# Nanobody mutations against a Bacillus RNase A-like domain

Target, an RNase A-like domain-containing protein from Bacillus: VPGGGLGAHEARGGHLLERHVGKTDEELLQRLESDTRITGASTFTDRATAENIANNVLNNPRNQELIQNWLNNSRNNRPLALPYSGNEIIGRGIQRGSTTIEEMTNAKIILKKDANGKFILTGYPN

Starting nanobody (VHH): QVQLVETGGGLVQPGGSLRLSCTASGFTIEGKGLTWYRQAPGKQRELVAVIFTAGDEANYTDSVRGRFTISRDNTKNMVYLQMNSLKPEDTAVYYCNVIGLSSWGQGTQVTVSS

Here is the predicted structure of the unmutated complex.
């Protein structure tokens, strides 16, 4: 994963590993319980899966162009959301108002920028 | 010291009703999200019903919606599952829990058979 791996991004203030890797059904429910602002909670199956998805997204040439344009726009400090679409199950999640845990093949990787450049703020299956 | 004790299971014919009870001890259920799960032989435990602390309504898996009702009595520290119009596929051990709690009770067996 560009930027020194998911652990390096986490050390900069990201929370992908903390919130969205290897979570149990009970942990997903706990997240919905404690944060009423979110519409869903999801998890990558494991760290290897999360690293593979983040690596795919960040090395995609189209995304690299979007990232560069976003970095060059000094007036836009909003996080950048980069989609992933695939055919294999990469995680699972639950939506608020549902009791069904759904298997997921898509994801988002969310980037944030600061004085030291960009880092992965979060990412999750969807 | 934390305990959950499920009761009220039994043998019932299809179309029948049962009311499951869950007594919590060692903590209070007031202000907590509540769940019911079930586990059929050879299958993984599945979520059946949940009511979140902040939620206005209970949520149910599709196979039980309209037939099962989760409720609580905070003064008795109890959780309930009213099960109506029971079907053979509802046969399982039923477990209550509280969101955020890692302890489980022994469950109560529900068997729906003609």
């Amino acid at each position: 994963v560009p930027g020194g791996g998911l652990g390096a991004h986490e050390a900069r203030g990201g929370h992908l590993l903390e919130r969205h890797v290897g979570k149990t059904d009970e942990e997903l429910l706990q997240r919905l319980e404690s944060d009423t602002r979110i519409t869903g909670a999801s998890t990558f199956t494991d760290r290897a899966t999360a690293e593979n998805i983040a690596n795919n997204v960040l090395n995609n040439p189209r995304n690299q162009e979007l990232i560069q344009n976003w970095l060059n726009n000094s007036r836009n400090n909003r996080p950048l959301a980069l989609p992933y679409s695939g055919n294999e199950i990469i995680g699972r999640g639950i939506q608020r108002g549902s009791t069904t845990i759904e298997e997921m093949t898509n994801a988002k990787i969310i980037l944030k920028k600061d004085a030291n450049g960009k880092f992965i703020l979060t990412g999750y299956p969807n | 010291q934390v305990q959950l004790v499920e009761t009220g299971g039994g043998l019932v014919q299809p179309g029948g009703s049962l009311r499951l009870s869950c007594t919590a001890s060692g903590f209070t259920i007031e202000g907590k999200g509540l769940t019911w799960y079930r586990q059929a032989p050879g299958k993984q435990r599945e979520l059946v019903a949940v009511i979140f602390t902040a939620g206005d309504e209970a949520n149910y898996t599709d196979s039980v919606r309209g037939r099962f009702t989760i409720s609580r009595d905070n003064t008795k520290n109890m959780v309930y599952l009213q099960m109506n119009s029971l079907k053979p596929e509802d046969t399982a051990v039923y477990y209550c829990n509280v969101i955020g709690l890692s302890s489980w009770g022994q469950g109560t067996q529900v068997t729906v058979s003609s």

The site on the target combines helical residues E26, L29, Q30, L32 and E33 with loop residues T36 and R96 through T99. Numbering is sequential along each chain, with no antibody scheme applied. All structures and binding effects here are computed, not measured.

At the start, binder G33 (CDR1) and T53 (CDR2) hydrogen bond to target E33, while F52 (CDR2) and I99 (CDR3) lie against the helix. Binder N59 (CDR2) and T61 meet the target loop, framework L47 spans helix and loop, and W104 rests on target E26.

Every mutation is in the binder. Each trial is built on and compared with the working design, the best so far, and its mutations carry forward only if it does better.

## Trial 1: G33T, T35S, F52L

This variant is predicted to lose much of its affinity for the target. In the working design, the G33 backbone bonds to target E33, F52 covers target L29, L32 and E33, and T35 (CDR1) only grazes target L29. The variant has no reliable pose, so its contacts are unknown. Threonine may crowd the glycine site, and leucine offers less surface than a ring.

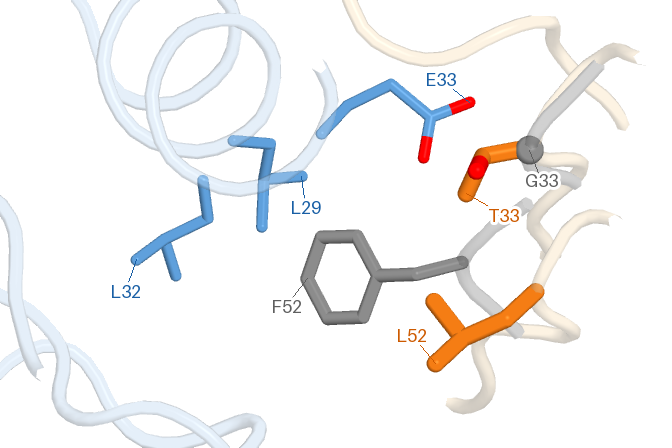
F52L and G33T laid onto the earlier pose, with old side chains gray, new ones orange and target L29, L32 and E33 blue. In every panel, a dashed line is a polar contact in that particular model; a bond that most other predictions lack is treated as absent in the text.

## Trial 2: G33R, T35S, T53V

When these mutations enter the working design, predicted binding declines sharply. T53 bonds to target E33 through both backbone and side chain, and valine keeps its shape but lacks the hydroxyl. Arginine could in principle pair with that glutamate, yet no dependable pose emerges to show it.

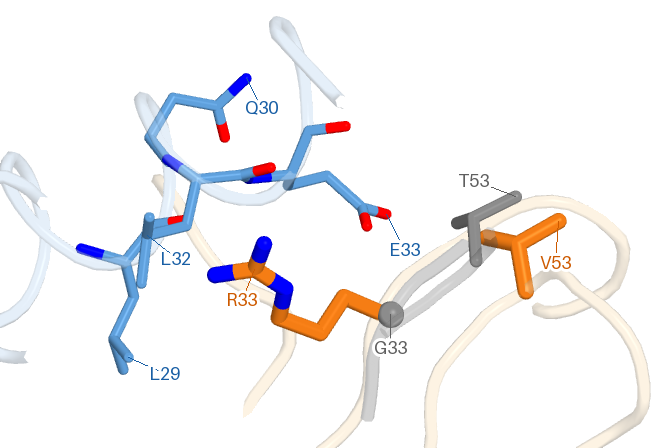
G33R and T53V overlaid on the earlier pose, near target L29, Q30, L32 and E33.

## Trial 3: T35N, F52Y, T53N

This set counts as a heavy predicted loss, and its placement is uncertain. Tyrosine adds a hydroxyl to a ring lying beside target leucines, while asparagine at 53 would have to reach target E33 with a different geometry. Either could hurt, as could the more polar N35.

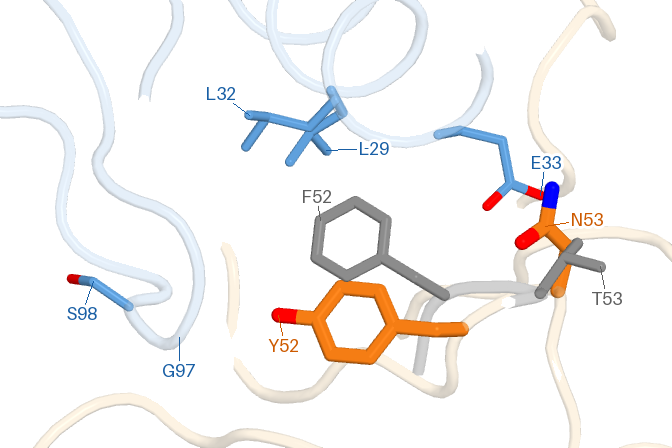
F52Y and T53N on the earlier pose, with target L29, L32, E33, G97 and S98.

## Trial 4: G31T, A54T, S102K

Predicted affinity for this variant is far down, with no settled pose. G31 (CDR1) and S102 (CDR3) have no lasting target contact beforehand, and A54 (CDR2) only brushes target E33 and T36. The contacts do not explain so large a drop.

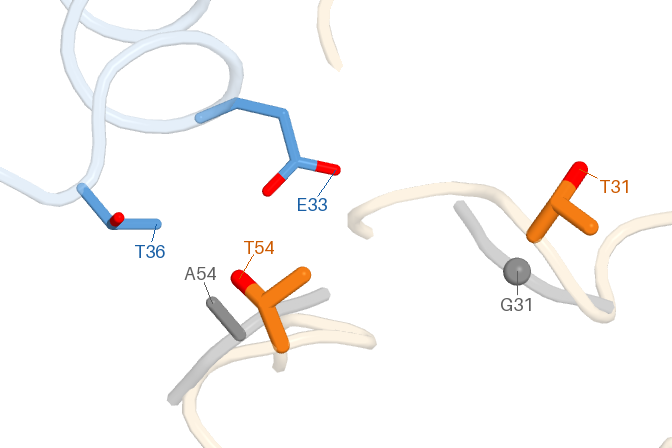
A54T and G31T on the earlier pose, beside target E33 and T36.

## Trial 5: G33N, N59H, G100S

Modelled binding by this variant trails the working design by far. N59 had rested on target G97, and G100 (CDR3) had skimmed target Q30, but the variant cannot be placed reliably. Glycine allows backbone angles that other residues resist, so replacing G33 may disturb its bond to target E33.

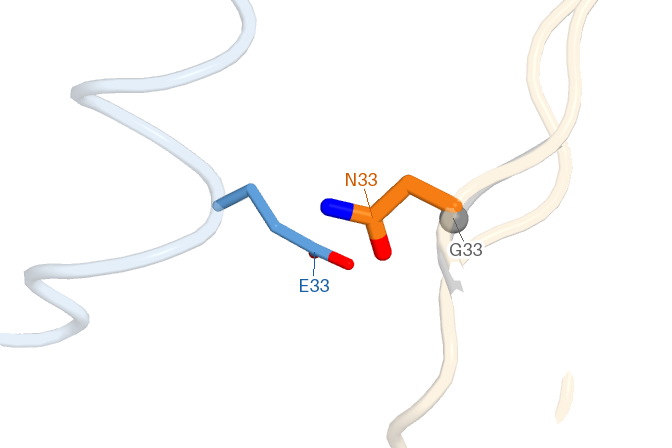
G33N superimposed on the earlier pose, next to target E33.

## Trial 6: G33S, T35S, I99Y

Engineered into the working design, these mutations greatly loosen predicted binding. I99 had fitted against target L29, Q30 and E33, where a tyrosine ring may be too large. The new pose is unresolved, and the simultaneous loss of G33 is an equally plausible cause.

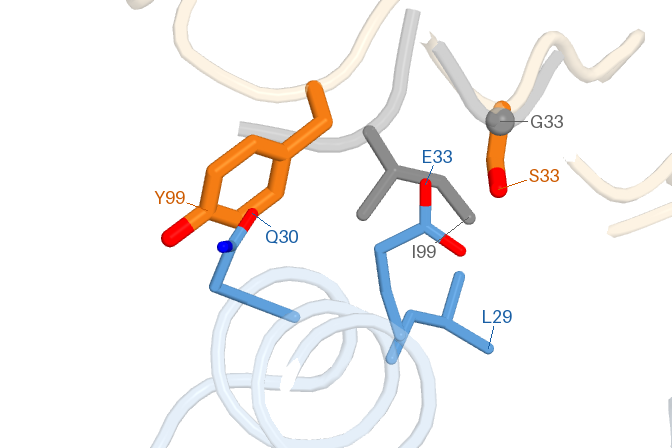
I99Y and G33S on the earlier pose, facing target L29, Q30 and E33.

## Trial 7: T35S, F52Q, T53S

This variant is expected to lose a great deal of affinity, and it finds no convincing pose. Glutamine puts a flexible polar group where F52 covered target L29 and L32, probably a poor hydrophobic match. Serine at 53 retains a hydroxyl for target E33, but that does not rescue the combination.

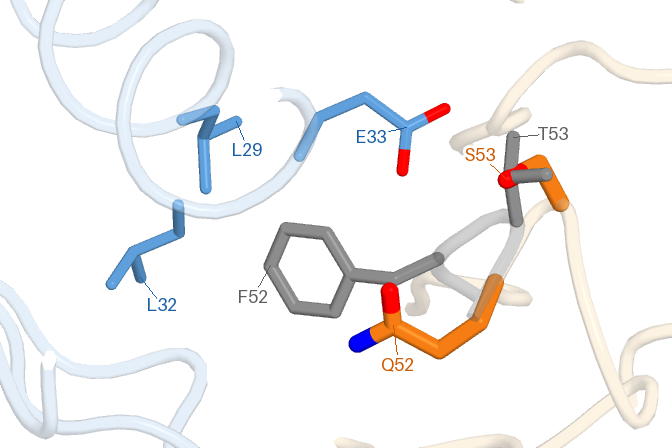
F52Q and T53S on the earlier pose, with target L29, L32 and E33.

## Trial 8: T35F, T53N, N59H

With these mutations in place, predicted binding declines, though less steeply than in the preceding trials. Phenylalanine might fill space near target L29, which T35 hardly reaches, but the pose is too uncertain to tell. T53N again removes the threonine that bonds to target E33.

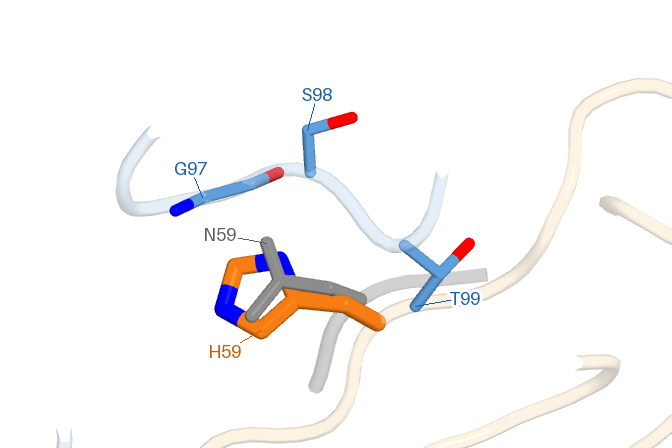
N59H beside target G97, S98 and T99.

## Trial 9: F52W, G100P, L101Y

This set is a predicted winner for binding and becomes the working design. W52 covers target L29, L32 and E33 as phenylalanine did, and P100, like the glycine, just grazes target Q30. The clearest change is in CDR3: L101 had no stable contact, whereas Y101 lies against target E26 and L29, and binder W104 leaves target E26.

The tyrosine ring plausibly adds buried surface, and proline may stiffen the loop that presents it. No mutation is tested alone, so the gain belongs to the set.

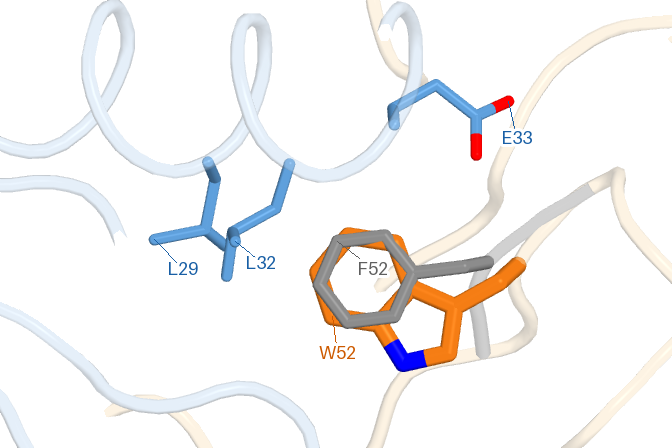
F52W against target L29, L32 and E33.

## Trial 10: N59M, I99L, P100D

Computed affinity is sharply down for this variant, which lacks a trustworthy pose. Leucine shifts the branch point of the side chain lying on target L29, Q30 and E33, and methionine lengthens the one at target G97. Aspartate gives up proline's rigidity and adds negative charge near an acidic helix, which may also cost.

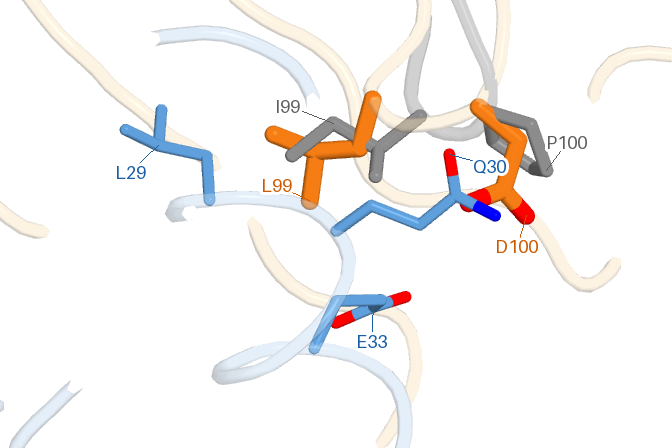
I99L and P100D on the earlier pose, near target L29, Q30 and E33.

## Trial 11: T53E, P100G, Y101P

Predicted binding by this variant falls far short of the working design, and no clear pose remains. Glutamate at 53 would face target E33 with like charge in place of a hydrogen bond donor. The CDR3 changes also remove the ring that covered target E26 and L29.

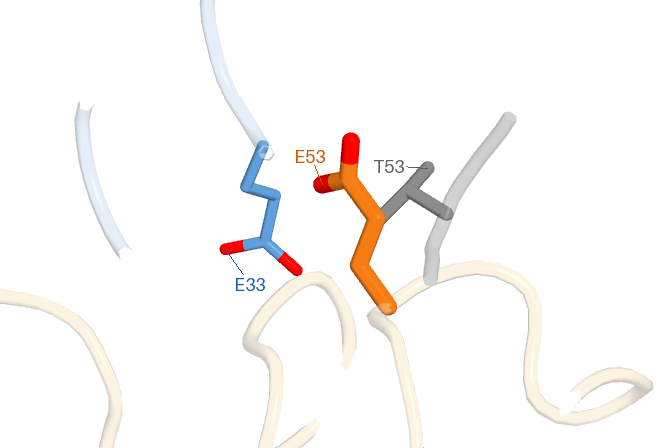
T53E next to target E33.

## Trial 12: K32P, G33T, T53D

Built into the working design, these mutations severely weaken modelled binding. G33 and T53 both bonded to target E33, and K32 (CDR1) touched it lightly. The new arrangement is undetermined, but trading a nearby positive charge for a negative one should suit a glutamate poorly, and proline may reshape CDR1.

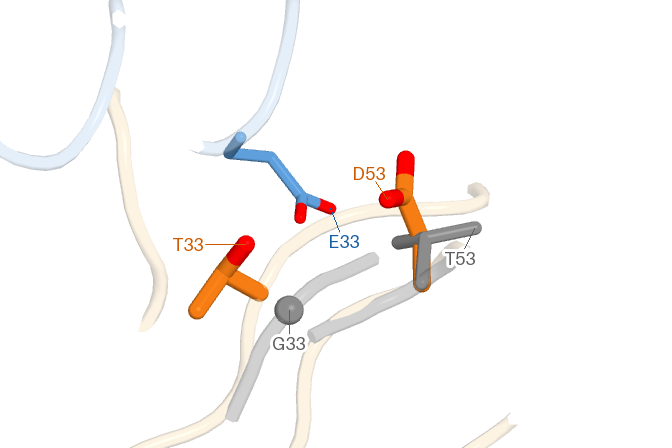
T53D and G33T on the earlier pose, around target E33.

## Trial 13: W52F, D56N, N59T

This variant is predicted to gain affinity and becomes the working design. T59 rests on target G97 and S98, where asparagine reached only G97, and binder A54 now settles against target T36. The restored F52 keeps target L32 and E33 but gives up L29. Position 56 (CDR2) has no persistent contact before or after.

A compact, branched threonine may fit the target loop better, and D56N may ease repulsion from the acidic helix, though neither effect is isolated. Tryptophan at 52 is evidently unnecessary in this combination.

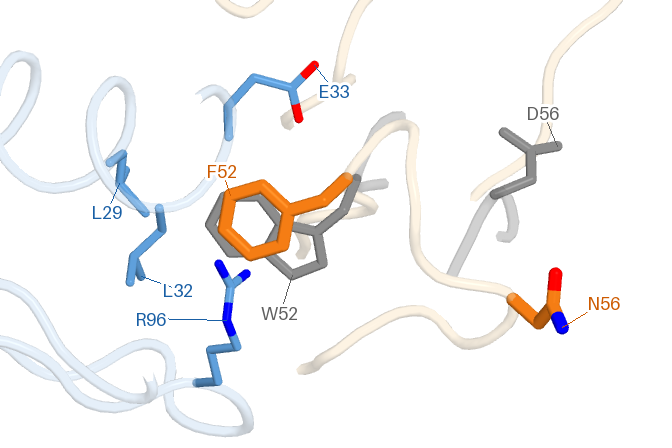
W52F and D56N, with target L29, L32, E33 and R96.

## Trial 14: G33A, T59N, P100G

When these mutations are introduced, predicted binding drops steeply and the pose becomes unreliable. N59 and G100 are returns to the starting sequence, undoing the threonine on target G97 and S98 and the CDR3 proline. Even alanine may be too much at 33, but the reversions could also account for the loss.

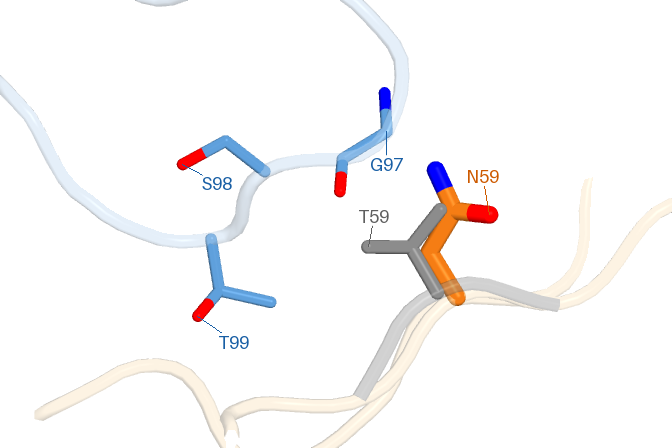
T59N on the earlier pose, by target G97, S98 and T99.

## Trial 15: G31H, K32H, I99L

This set rates as a predicted loss for binding. The histidines only brush target E33, as G31 and K32 do in the working design. L99 keeps target L29 and Q30 but loses E33, and binder A54 comes away from target T36. Isoleucine's branching probably fits this helix better, although losing the lysine's charge may contribute.

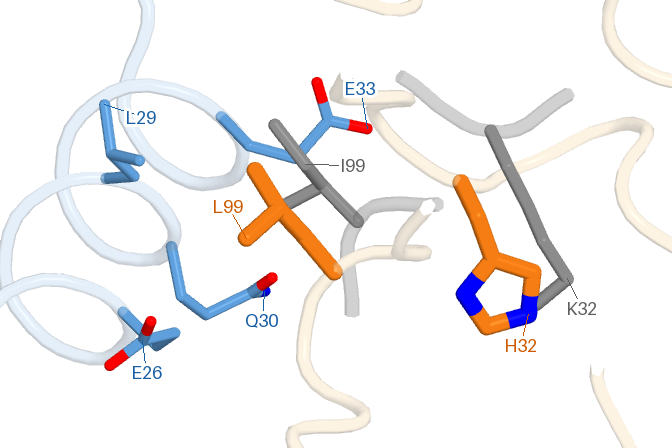
I99L and K32H, with target E26, L29, Q30 and E33.

## Trial 16: T53N, T59Y, I99H

Expected affinity is far down here, and the variant has no well-defined pose. Threonines at target E33 and the G97 loop are both replaced, the latter by a much bulkier ring. Histidine also brings polarity to the spot where I99 covered target L29. Any of these could disrupt the fit.

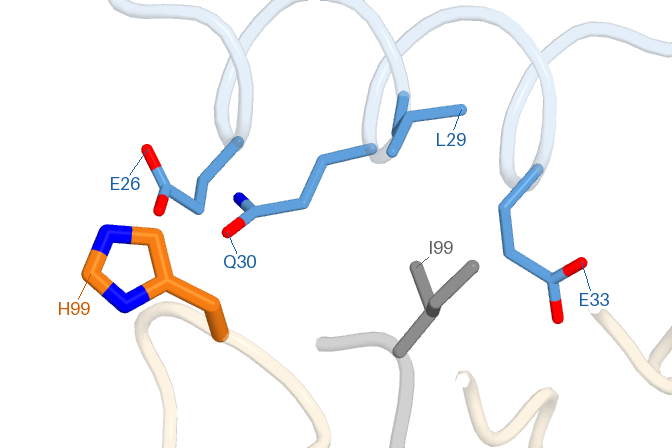
I99H on the earlier pose, facing target E26, L29, Q30 and E33.

## Trial 17: G33S, T59R, Y101W

Modelled binding by this variant lags far behind the working design, in which Y101 now lies on target E26 and Q30. Tryptophan enlarges that ring, and arginine puts a long, charged chain near target R96. With G33 also replaced and no credible pose, the cause stays open.

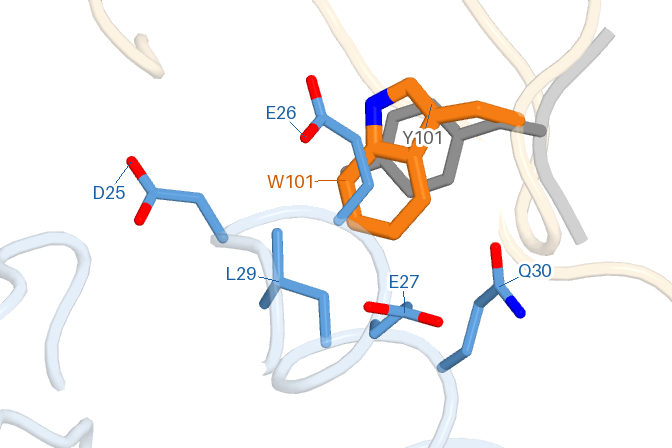
Y101W on the earlier pose, near target D25, E26, E27, L29 and Q30.

## Trial 18: F52M, T59S, P100L

Added to the working design, these mutations greatly loosen predicted binding, and the pose shifts. M52 keeps target L32 but loses E33, which L100 now touches. S59 trades packing on target G97 and S98 for a hydrogen bond to the S98 backbone, and binder V50 gains target L29.

Meanwhile, binder G33 loses its bond to target E33, L47 leaves target T99, and A54 leaves target T36. The new contacts apparently fail to make up for the old register.

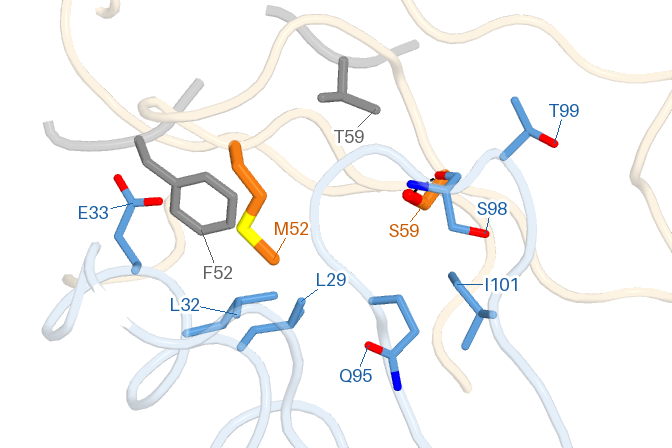
F52M and T59S, with target L29, L32, E33, Q95, S98, T99 and I101.

## The resulting design

The best design overall comes from trial 13 and differs from the start by D56N, N59T, G100P and L101Y. Its predicted binding is far better than the starting nanobody's, with moderate confidence in the modelled interface.

Final sequence: QVQLVETGGGLVQPGGSLRLSCTASGFTIEGKGLTWYRQAPGKQRELVAVIFTAGNEATYTDSVRGRFTISRDNTKNMVYLQMNSLKPEDTAVYYCNVIPYSSWGQGTQVTVSS

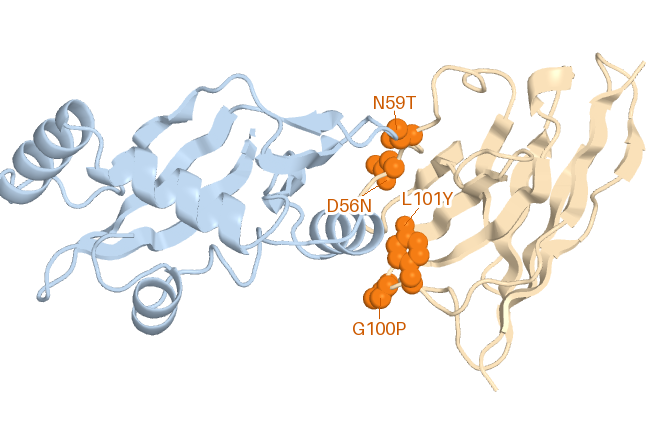
The final complex, target pale blue and binder pale orange, with side chains that differ from the start as orange spheres.

## What the target wants

The predictions favor a binder organized around target E33, with G33 offering its backbone and T53 both backbone and hydroxyl. Every variant that replaces either fares worse, though always alongside other mutations.

Along the helix, they favor a hydrophobic aromatic ring at 52 against target L32 and E33, and isoleucine at 99 against target L29, Q30 and E33. Proline at 100 accompanies a tyrosine at 101 that covers target E26 and Q30. On the loop side, a compact threonine at 59 suits target G97 and S98, supported by binder A54 on target T36 and L47 on target T99.

The changes to avoid, on these predictions, are any side chain at 33, acidic residues at 53, nonaromatic residues at 52, and long or bulky ones at 59. All of this rests on combined mutations, so it is firmer for the sets than for any single residue.